Biochemist: The target is UPF0235 protein C882_4304, from Alphaproteobacteria.

Target sequence: MAAADPDIADAPPLEPCARGVRLFVRLTPKASRNALQGLAADADGGRVLKVAVTAVPENGKANQALVKLLAKVWKLPKSAVSITAGATDRRKTLLIESDDPQALADHLWERMRDHG

Starting nanobody: EVQLVESGGGLVQPGGSLRLSCAASGRTLQIYLQAWYRQAPGKGRELVAGIDFLDNTAYADSVKGRFTISRDNAKNTLYLQMNSLRPEDTAVYYCAAVIWARGGRYSLSASNFGYWGQGTLVTVSS

A model of the two together, with the target as the first chain:
């Protein structure tokens, strides 16, 4: 009676890796305020964290604002947070460096779940 | 690295109840897709229930309304509450967790699960 392959979720917006945690983000520049805006489905599959920044998209300013905001709200060293893919794309992959990737992933997930 | 150990199986009469547990070690599984599968003698392994990182659940039609999947992330433990048991529920029950693969949709096909327990036997007989 196992009829169909039920499909109950896309991949989470983060994953542990050897250097730390990869985080998948959709950035909205030129927003009215800097804020984490919860999760959304990504067109390519999986979930992303929506983030808004007031900074303009030009000259890397929105990217810099994204890194600064995440470091601030999650109390991480700014040097541990970098964009590793999508520098010119709203859909971005970040690396957050950690010696204990699984612990960081659990911690960040708990913060995302709690703040939407 | 990840070990899954099932417990709670046994012999039970038709109409009875059992609660299966799956203790995970080596890694916390709260952001992983987790599932219960079963395999009856002479048959293939089949999905029983799944639960995702948002606590969305899915059930095989044969167990809907009788079985409940749940988890306790603080104890890193997956559960299956089995009520109104029938002889056809007799099987070895396995817990499983998916290895993360970004860029795809998770499905509850057995081939998508990379971590499996050794199983716990449930026998439903009068």
């Amino acid at each position: 009676m196992a009829a169909a392959d039920p499909d109950i979720a896309d991949a989470p917006p983060l994953e542990p890796c050897a250097r730390g945690v990869r985080l998948f983000v959709r950035l909205t520049p030129k927003a009215s305020r800097n804020a984490l805006q919860g999760l959304a489905a990504d067109a390519d599959g999986g979930r992303v964290l929506k983030v808004a920044v007031t900074a303009v998209p030009e000259n890397g300013k929105a990217n810099q604002a994204l890194v600064k905001l995440l470091a601030k709200v999650w109390k991480l060293p700014k040097s541990a947070v970098s964009i590793t893919a999508g520098a010119t794309d709203r859909r971005k992959t970040l690396l957050i460096e950690s010696d204990d990737p699984q612990a960081l992933a659990d911690h960040l997930w708990e913060r995302m779940r709690d703040h939407g | 690295e990840v070990q899954l150990v099932e417990s709670g199986g046994g012999l039970v009469q038709p109409g009875g109840s059992l609660r299966l547990s799956c203790a995970a070690s080596g890694r916390t599984l709260q952001i992983y897709l987790q599932a219960w599968y079963r395999q009856a003698p002479g048959k293939g392994r089949e999905l029983v229930a799944g639960i995702d990182f948002l606590d969305n659940t899915a059930y095989a039609d044969s167990v809907k309304g009788r079985f409940t999947i749940s988890r306790d992330n603080a104890k890193n433990t997956l559960y299956l509450q089995m009520n109104s048991l029938r002889p056809e529920d007799t099987a070895v029950y396995y817990c499983a967790a998916v290895i993360w693969a970004r860029g795809g949709r998770y499905s509850l096909s057995a081939s998508n699960f990379g971590y499996w327990g050794q199983g716990t036997l449930v026998t439903v007989s009068s």

Structural biologist: None of these binders has been made or tested; structures and outcomes alike are computed.

Biochemist: Real talk: are p.Trp100Ser and p.Leu108Ile, numbering sequentially along each chain, bad news for binding?

Structural biologist: Yes, predicted binding suffers. In the binder's CDR3 loop, Trp100 rests against the target's Glu15 and Pro16, and Leu108 against its Pro6 and Ile8. The variant has no reliable placement, and neither swap can be blamed alone. The start remains the best design so far.

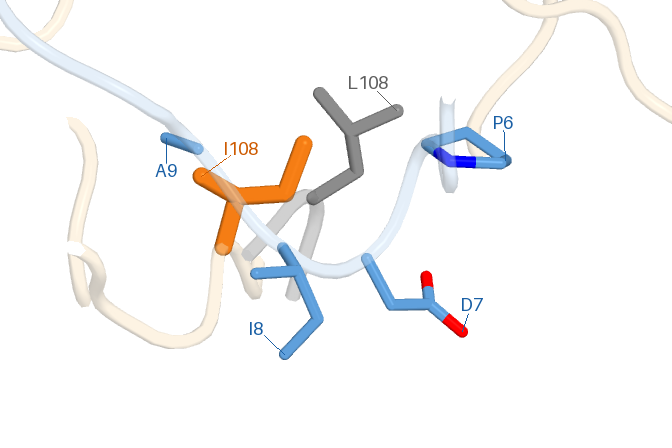
The p.Leu108Ile swap, old side chain gray and new orange, with target Pro6 and Ile8 in blue. These views use one predicted model apiece and draw its polar contacts as dashes; some don't hold up in repeat predictions, and the text doesn't count them.

Biochemist: Does p.Ile31Val favour binding or disfavour it?

Structural biologist: Strongly disfavours it, in the prediction. Ile31, in CDR1, leans on Trp109 of the target's helix. Valine is a carbon shorter and may not reach that ring, though its position is uncertain. Isoleucine stays.

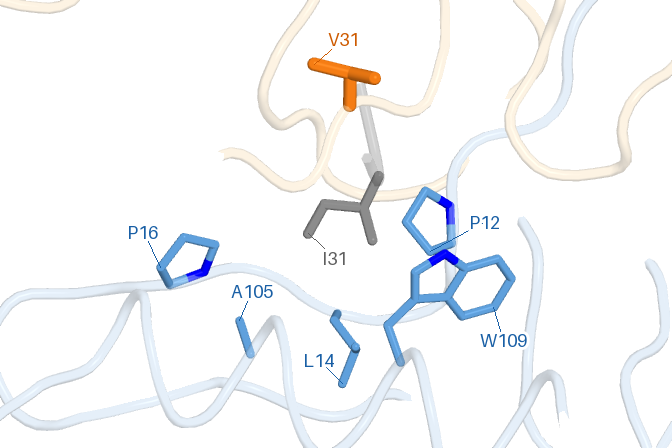
The p.Ile31Val swap beside target Pro12, Leu14 and Trp109.

Biochemist: Do p.Ile51Tyr and p.Arg102His weaken or strengthen the grip?

Structural biologist: They greatly weaken the modelled grip and are dropped. Ile51 in CDR2 only grazes target Ile8, while Arg102 in CDR3 lies against target Glu15 and Phe24. No dependable complex emerges; tyrosine's bulk or histidine's shorter reach could be responsible.

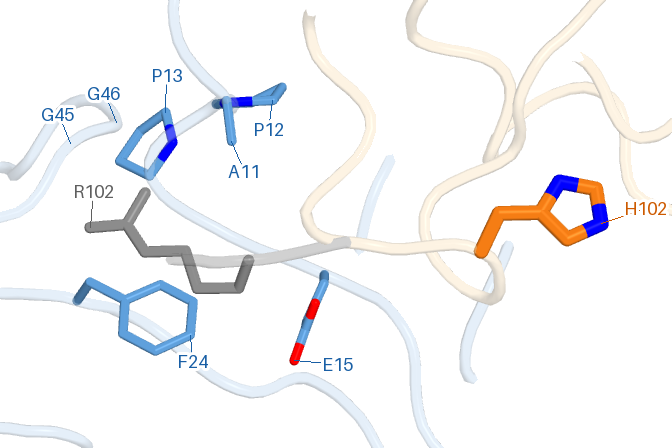
The p.Arg102His swap, overlaid on the earlier pose, near target Glu15 and Phe24.

Biochemist: Are p.Gly50Asp and p.Arg105Lys bad news?

Structural biologist: Yes, predicted binding suffers badly, so neither is kept. Arg105 in CDR3 forms salt bridges with target Asp7 and Asp10, and Gly50 in CDR2 skims target Ile8. The new contacts are uncertain. Lysine keeps the charge but lacks arginine's broad, forked tip, and an added aspartate may be unwelcome near this acidic loop.

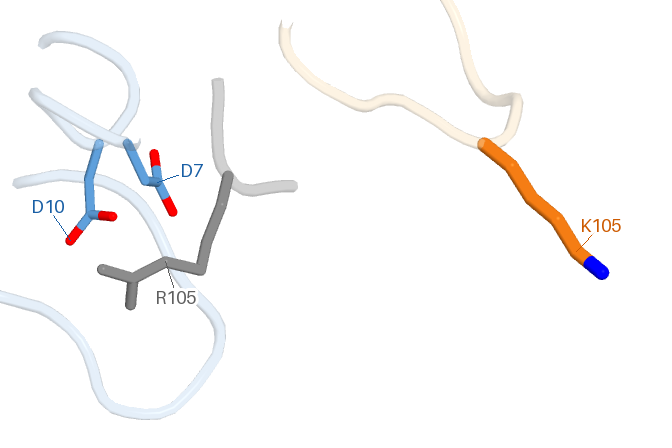
The p.Arg105Lys swap, overlaid on the earlier pose, with target Asp7 and Asp10.

Biochemist: Is binding favoured or disfavoured by p.Phe53Leu?

Structural biologist: Heavily disfavoured, as computed. Phe53 in CDR2 nestles against target Ala11, Pro12 and Trp109. Proline and tryptophan both pair well with a flat aromatic ring, which leucine lacks. That may be why the variant finds no convincing fit. Phenylalanine stays.

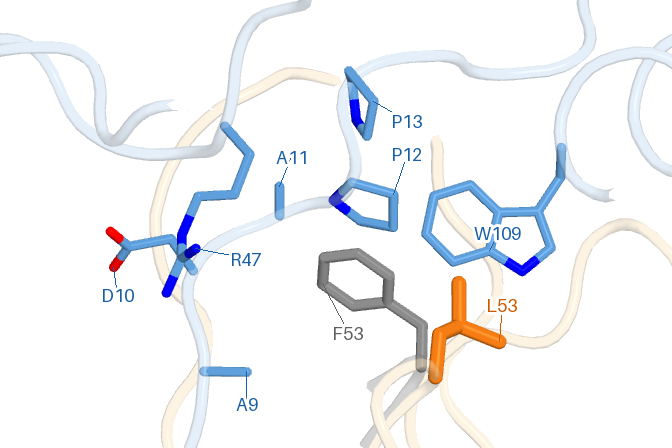
The p.Phe53Leu swap, overlaid on the earlier pose, among target Ala11, Pro12 and Trp109.

Biochemist: Does p.Ile31Tyr loosen or tighten the binder's hold?

Structural biologist: It is predicted to loosen it greatly and is set aside. Isoleucine meets target Trp109, whereas tyrosine cannot be placed with confidence. Since valine also loses, I infer that this site is particular about size and shape.

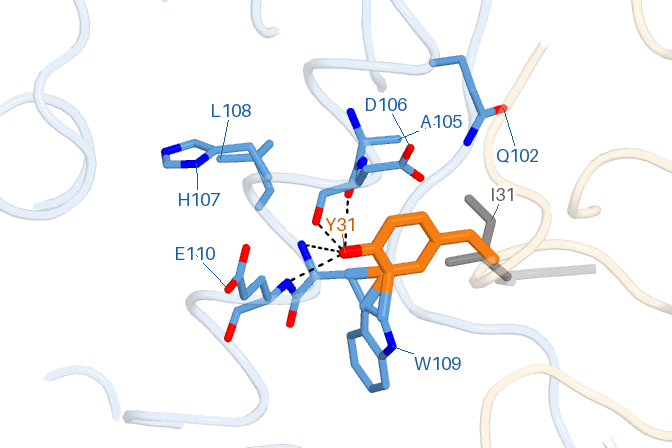
The p.Ile31Tyr swap beside target Ala105, Asp106 and Trp109.

Biochemist: Frankly, is p.Asp52Ser with p.Leu54Tyr bad news?

Structural biologist: Yes, expected binding falls, and the pair is dropped. Both lie in CDR2, where Asp52 touches target Ile8 and Ala9, and Leu54 touches target Trp109. Without a trustworthy structure for the variant, this step cannot separate their effects.

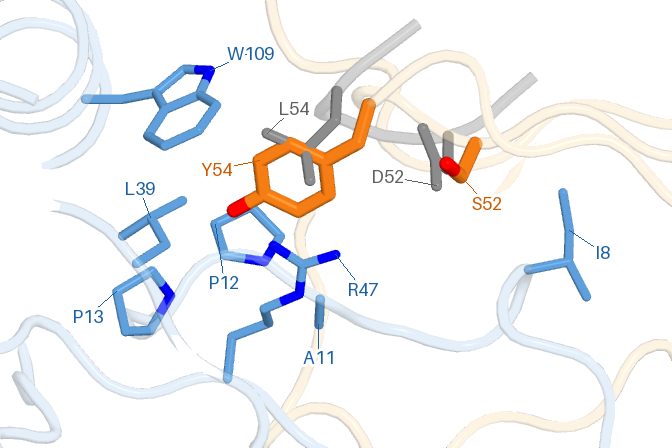
The p.Leu54Tyr and p.Asp52Ser swaps with target Ile8, Arg47 and Trp109.

Biochemist: Does p.Phe53Leu together with p.Ser109Met favour binding or disfavour it?

Structural biologist: Sharply disfavours it, by prediction. The binder's Ser109, in CDR3, hardly reaches target Asp5. The bound arrangement is unresolved, but methionine apparently cannot make up for removing the ring from target Pro12 and Trp109. The start is still the best design so far.

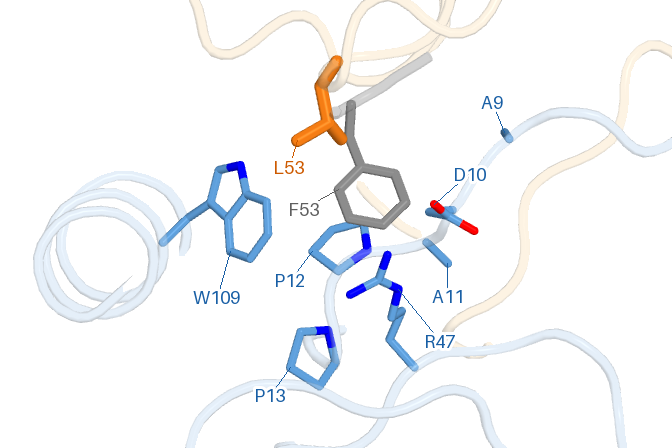
The p.Phe53Leu swap near target Ala11, Pro12 and Trp109.

Biochemist: Can you tell me whether p.Trp100Val weakens or strengthens the grip?

Structural biologist: It greatly strengthens the predicted grip, giving the best design so far. Tryptophan lies on target Glu15 and Pro16; valine instead meets target Asp10 and Ala11. Binder Ile31 also gains target Pro12, while binder Tyr106 leaves target Ala11. A compact, branched hydrophobic group may seat better on this loop. Smallness alone may not suffice, given serine's result, though serine comes with a second swap.

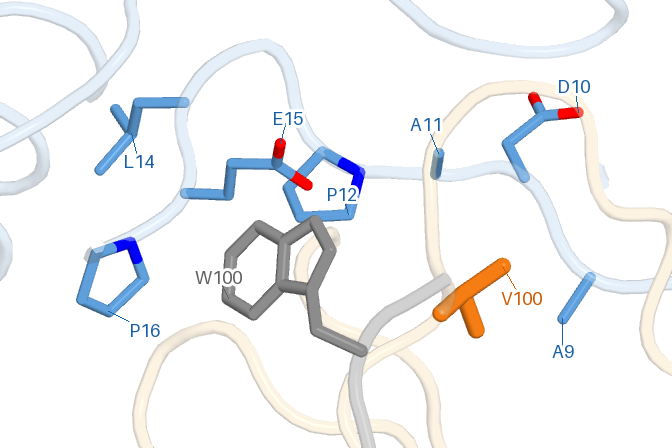
The p.Trp100Val swap with target Asp10, Ala11, Glu15 and Pro16.

Biochemist: With Val100 carried forward, is p.Phe53Ile bad news?

Structural biologist: Yes, modelled binding suffers severely. Isoleucine retains target Pro12 and Trp109 but loses Asp10, Ala11, Pro13 and Arg47, and binder Ile31 slips off Pro12. Target Arg113 gains a hydrogen bond with the new residue's backbone and a salt bridge with binder Asp55, but also sits near the like-charged binder Arg71. Those gains seem a poor trade for the ring's broad coverage, so Phe53 stays.

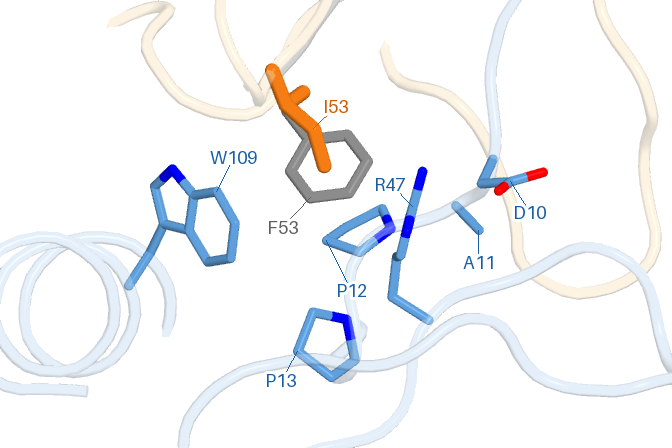
The p.Phe53Ile swap among target Pro12, Pro13, Arg47 and Trp109.

Biochemist: Does p.Tyr32His favour or disfavour binding?

Structural biologist: It is predicted to disfavour it strongly and is not kept. Tyr32 in CDR1 merely brushes target Gln102, and the variant has no clear placement. The contacts don't explain so large a loss.

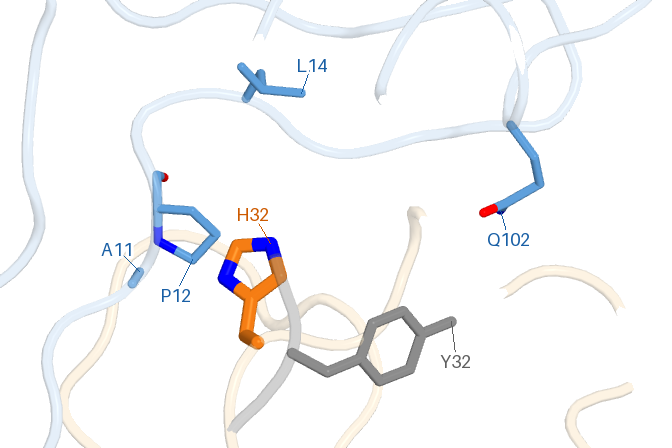
The p.Tyr32His swap, overlaid on the earlier pose, near target Pro12, Leu14 and Gln102.

Biochemist: Is the grip weaker or stronger with p.Gln30Phe and p.Asn56Glu?

Structural biologist: Far weaker, as computed, so both are dropped. Gln30 in CDR1 touches target Trp109 and hydrogen-bonds to its Glu110; Asn56 in CDR2 hydrogen-bonds to the backbone of target Met1. Neither new side chain normally donates a hydrogen bond, which may matter, but the resulting geometry is uncertain.

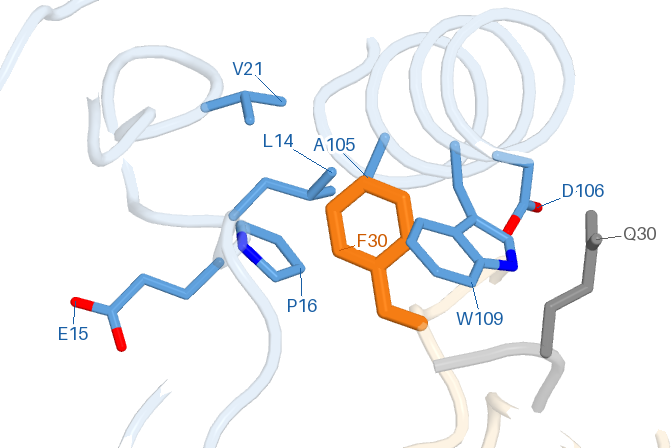
The p.Gln30Phe swap, overlaid on the earlier pose, near target Asp106 and Trp109.

Biochemist: Are p.Thr28Ser and p.Ile31Leu bad news for binding?

Structural biologist: No, good news: predicted binding rises, and both CDR1 swaps join the best design so far. Serine loses threonine's hydrogen bond to target Asp106, and leucine keeps target Pro12 and Trp109 but gives up Leu14. Elsewhere, binder Arg27 gains a hydrogen bond to target Gln102, binder Gln30 gains one to the Asp106 backbone, and binder Arg102 meets target Glu15. The loop may settle better overall, but neither swap can take the credit alone.

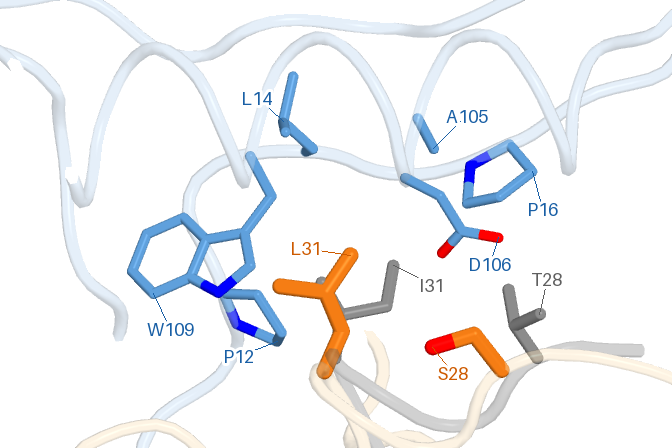
The p.Ile31Leu and p.Thr28Ser swaps with target Pro12, Asp106 and Trp109.

Biochemist: On that background, do p.Phe53Tyr and p.Leu108Lys favour binding or disfavour it?

Structural biologist: They heavily disfavour it in the model, and neither is retained. Binder Phe53 is surrounded by target Ala11, Pro12, Pro13, Arg47 and Trp109, while binder Leu108 now just skirts target Asp5 and Asp7. With no firm structure, I can only suggest that the added hydroxyl fits poorly there; the lysine could also contribute.

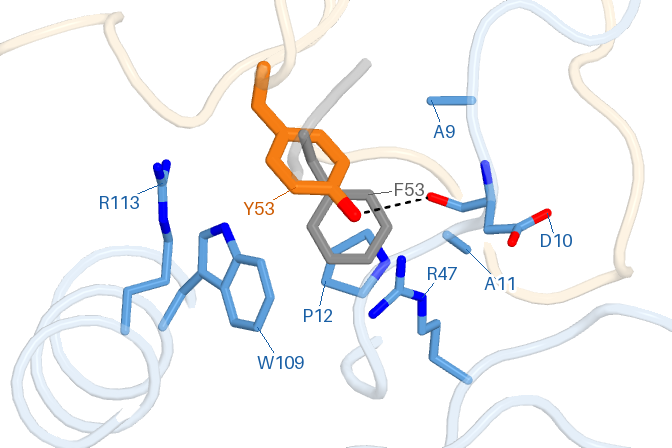
The p.Phe53Tyr swap among target Pro12, Arg47 and Trp109.

Biochemist: Does p.Ile99Phe weaken or strengthen the hold on the target?

Structural biologist: Strengthens it, by prediction, making this the best design so far. Ile99 in CDR3 scarcely reaches target Pro12, whereas phenylalanine covers Pro12, Glu15 and Pro16. The ring plausibly fills spare room against the prolines. Binder Gln30 shifts its hydrogen bond from target Asp106's backbone to its side chain, while binder Arg27 loses its bond to target Gln102 and binder Arg102 its packing against Glu15.

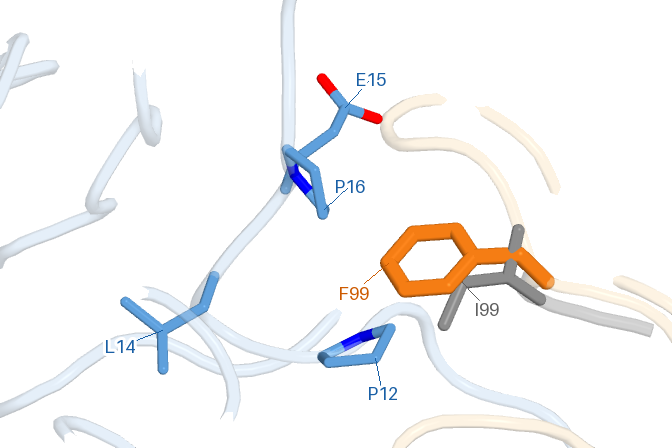
The p.Ile99Phe swap beside target Pro12, Glu15 and Pro16.

Biochemist: With Phe99 in place, is p.Gln30Phe on its own bad news?

Structural biologist: Yes, computed binding suffers. Phenylalanine lies against target Asp106, Trp109 and Glu110 but forfeits glutamine's hydrogen bonds to those acids. Binder Ser28 picks up a bond to Asp106, apparently too little compensation. This patch seems to prefer a polar partner, and Gln30 stays.

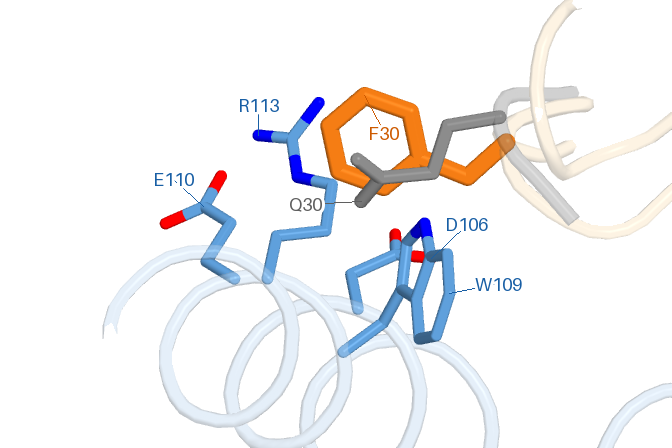
The p.Gln30Phe swap against target Asp106, Trp109 and Glu110.

Biochemist: Does p.Leu54Tyr alone favour binding or disfavour it?

Structural biologist: Disfavours it, as modelled. Leucine touches target Arg47 and Trp109; tyrosine keeps Arg47 but trades Trp109 for target Leu39. Binder Arg27 regains its bond to target Gln102, and target Asp10 contacts binder Phe53 instead of Val100. Leaving the tryptophan may be the main cost. Leucine stays.

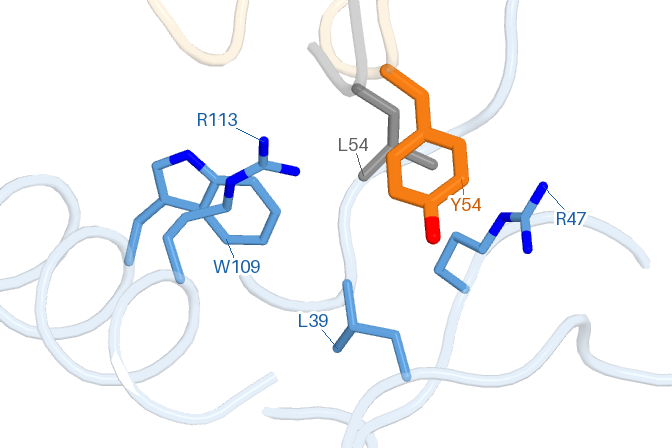
The p.Leu54Tyr swap with target Leu39, Arg47 and Trp109.

Biochemist: Which design ranks best overall?

Structural biologist: The one carrying p.Thr28Ser, p.Ile31Leu, p.Ile99Phe and p.Trp100Val. It is predicted to bind far better than the start, with a confidently modelled interface.

Its sequence: EVQLVESGGGLVQPGGSLRLSCAASGRSLQLYLQAWYRQAPGKGRELVAGIDFLDNTAYADSVKGRFTISRDNAKNTLYLQMNSLRPEDTAVYYCAAVFVARGGRYSLSASNFGYWGQGTLVTVSS

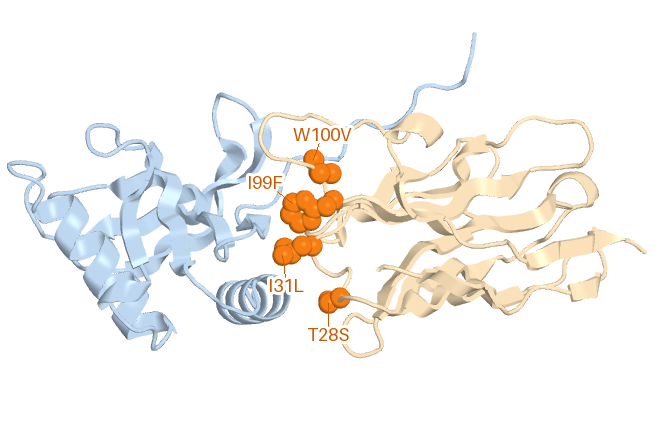
The whole final complex, target pale blue and binder pale orange, with side chains that differ from the start as orange spheres.

Biochemist: So what does this target want from a binder?

Structural biologist: The predictions favour hydrophobic cover for its Pro12 and Trp109. On the binder, that means phenylalanine at 53 spanning both, leucine at 54 beside the tryptophan, and a medium aliphatic side chain at 31, best as leucine paired with Ser28. Along the target's Ala9 to Pro16 stretch, they favour an aromatic ring at binder position 99 and a compact valine at 100.

Around that core, the target's acids are met by donors and positive charges: binder Gln30 for Asp106 and Glu110, Arg105 for Asp7 and Asp10, and Arg102 for Asp42. Binder Leu108 covers target Pro6 and Ile8. The case for those arginines and Leu108 is less direct, since they change only in paired swaps.

The predictions argue against leucine or isoleucine at 53, valine or tyrosine at 31, phenylalanine at 30, tyrosine at 54 and tryptophan at 100. They also favour keeping the binder's Tyr32, however little of the target it touches.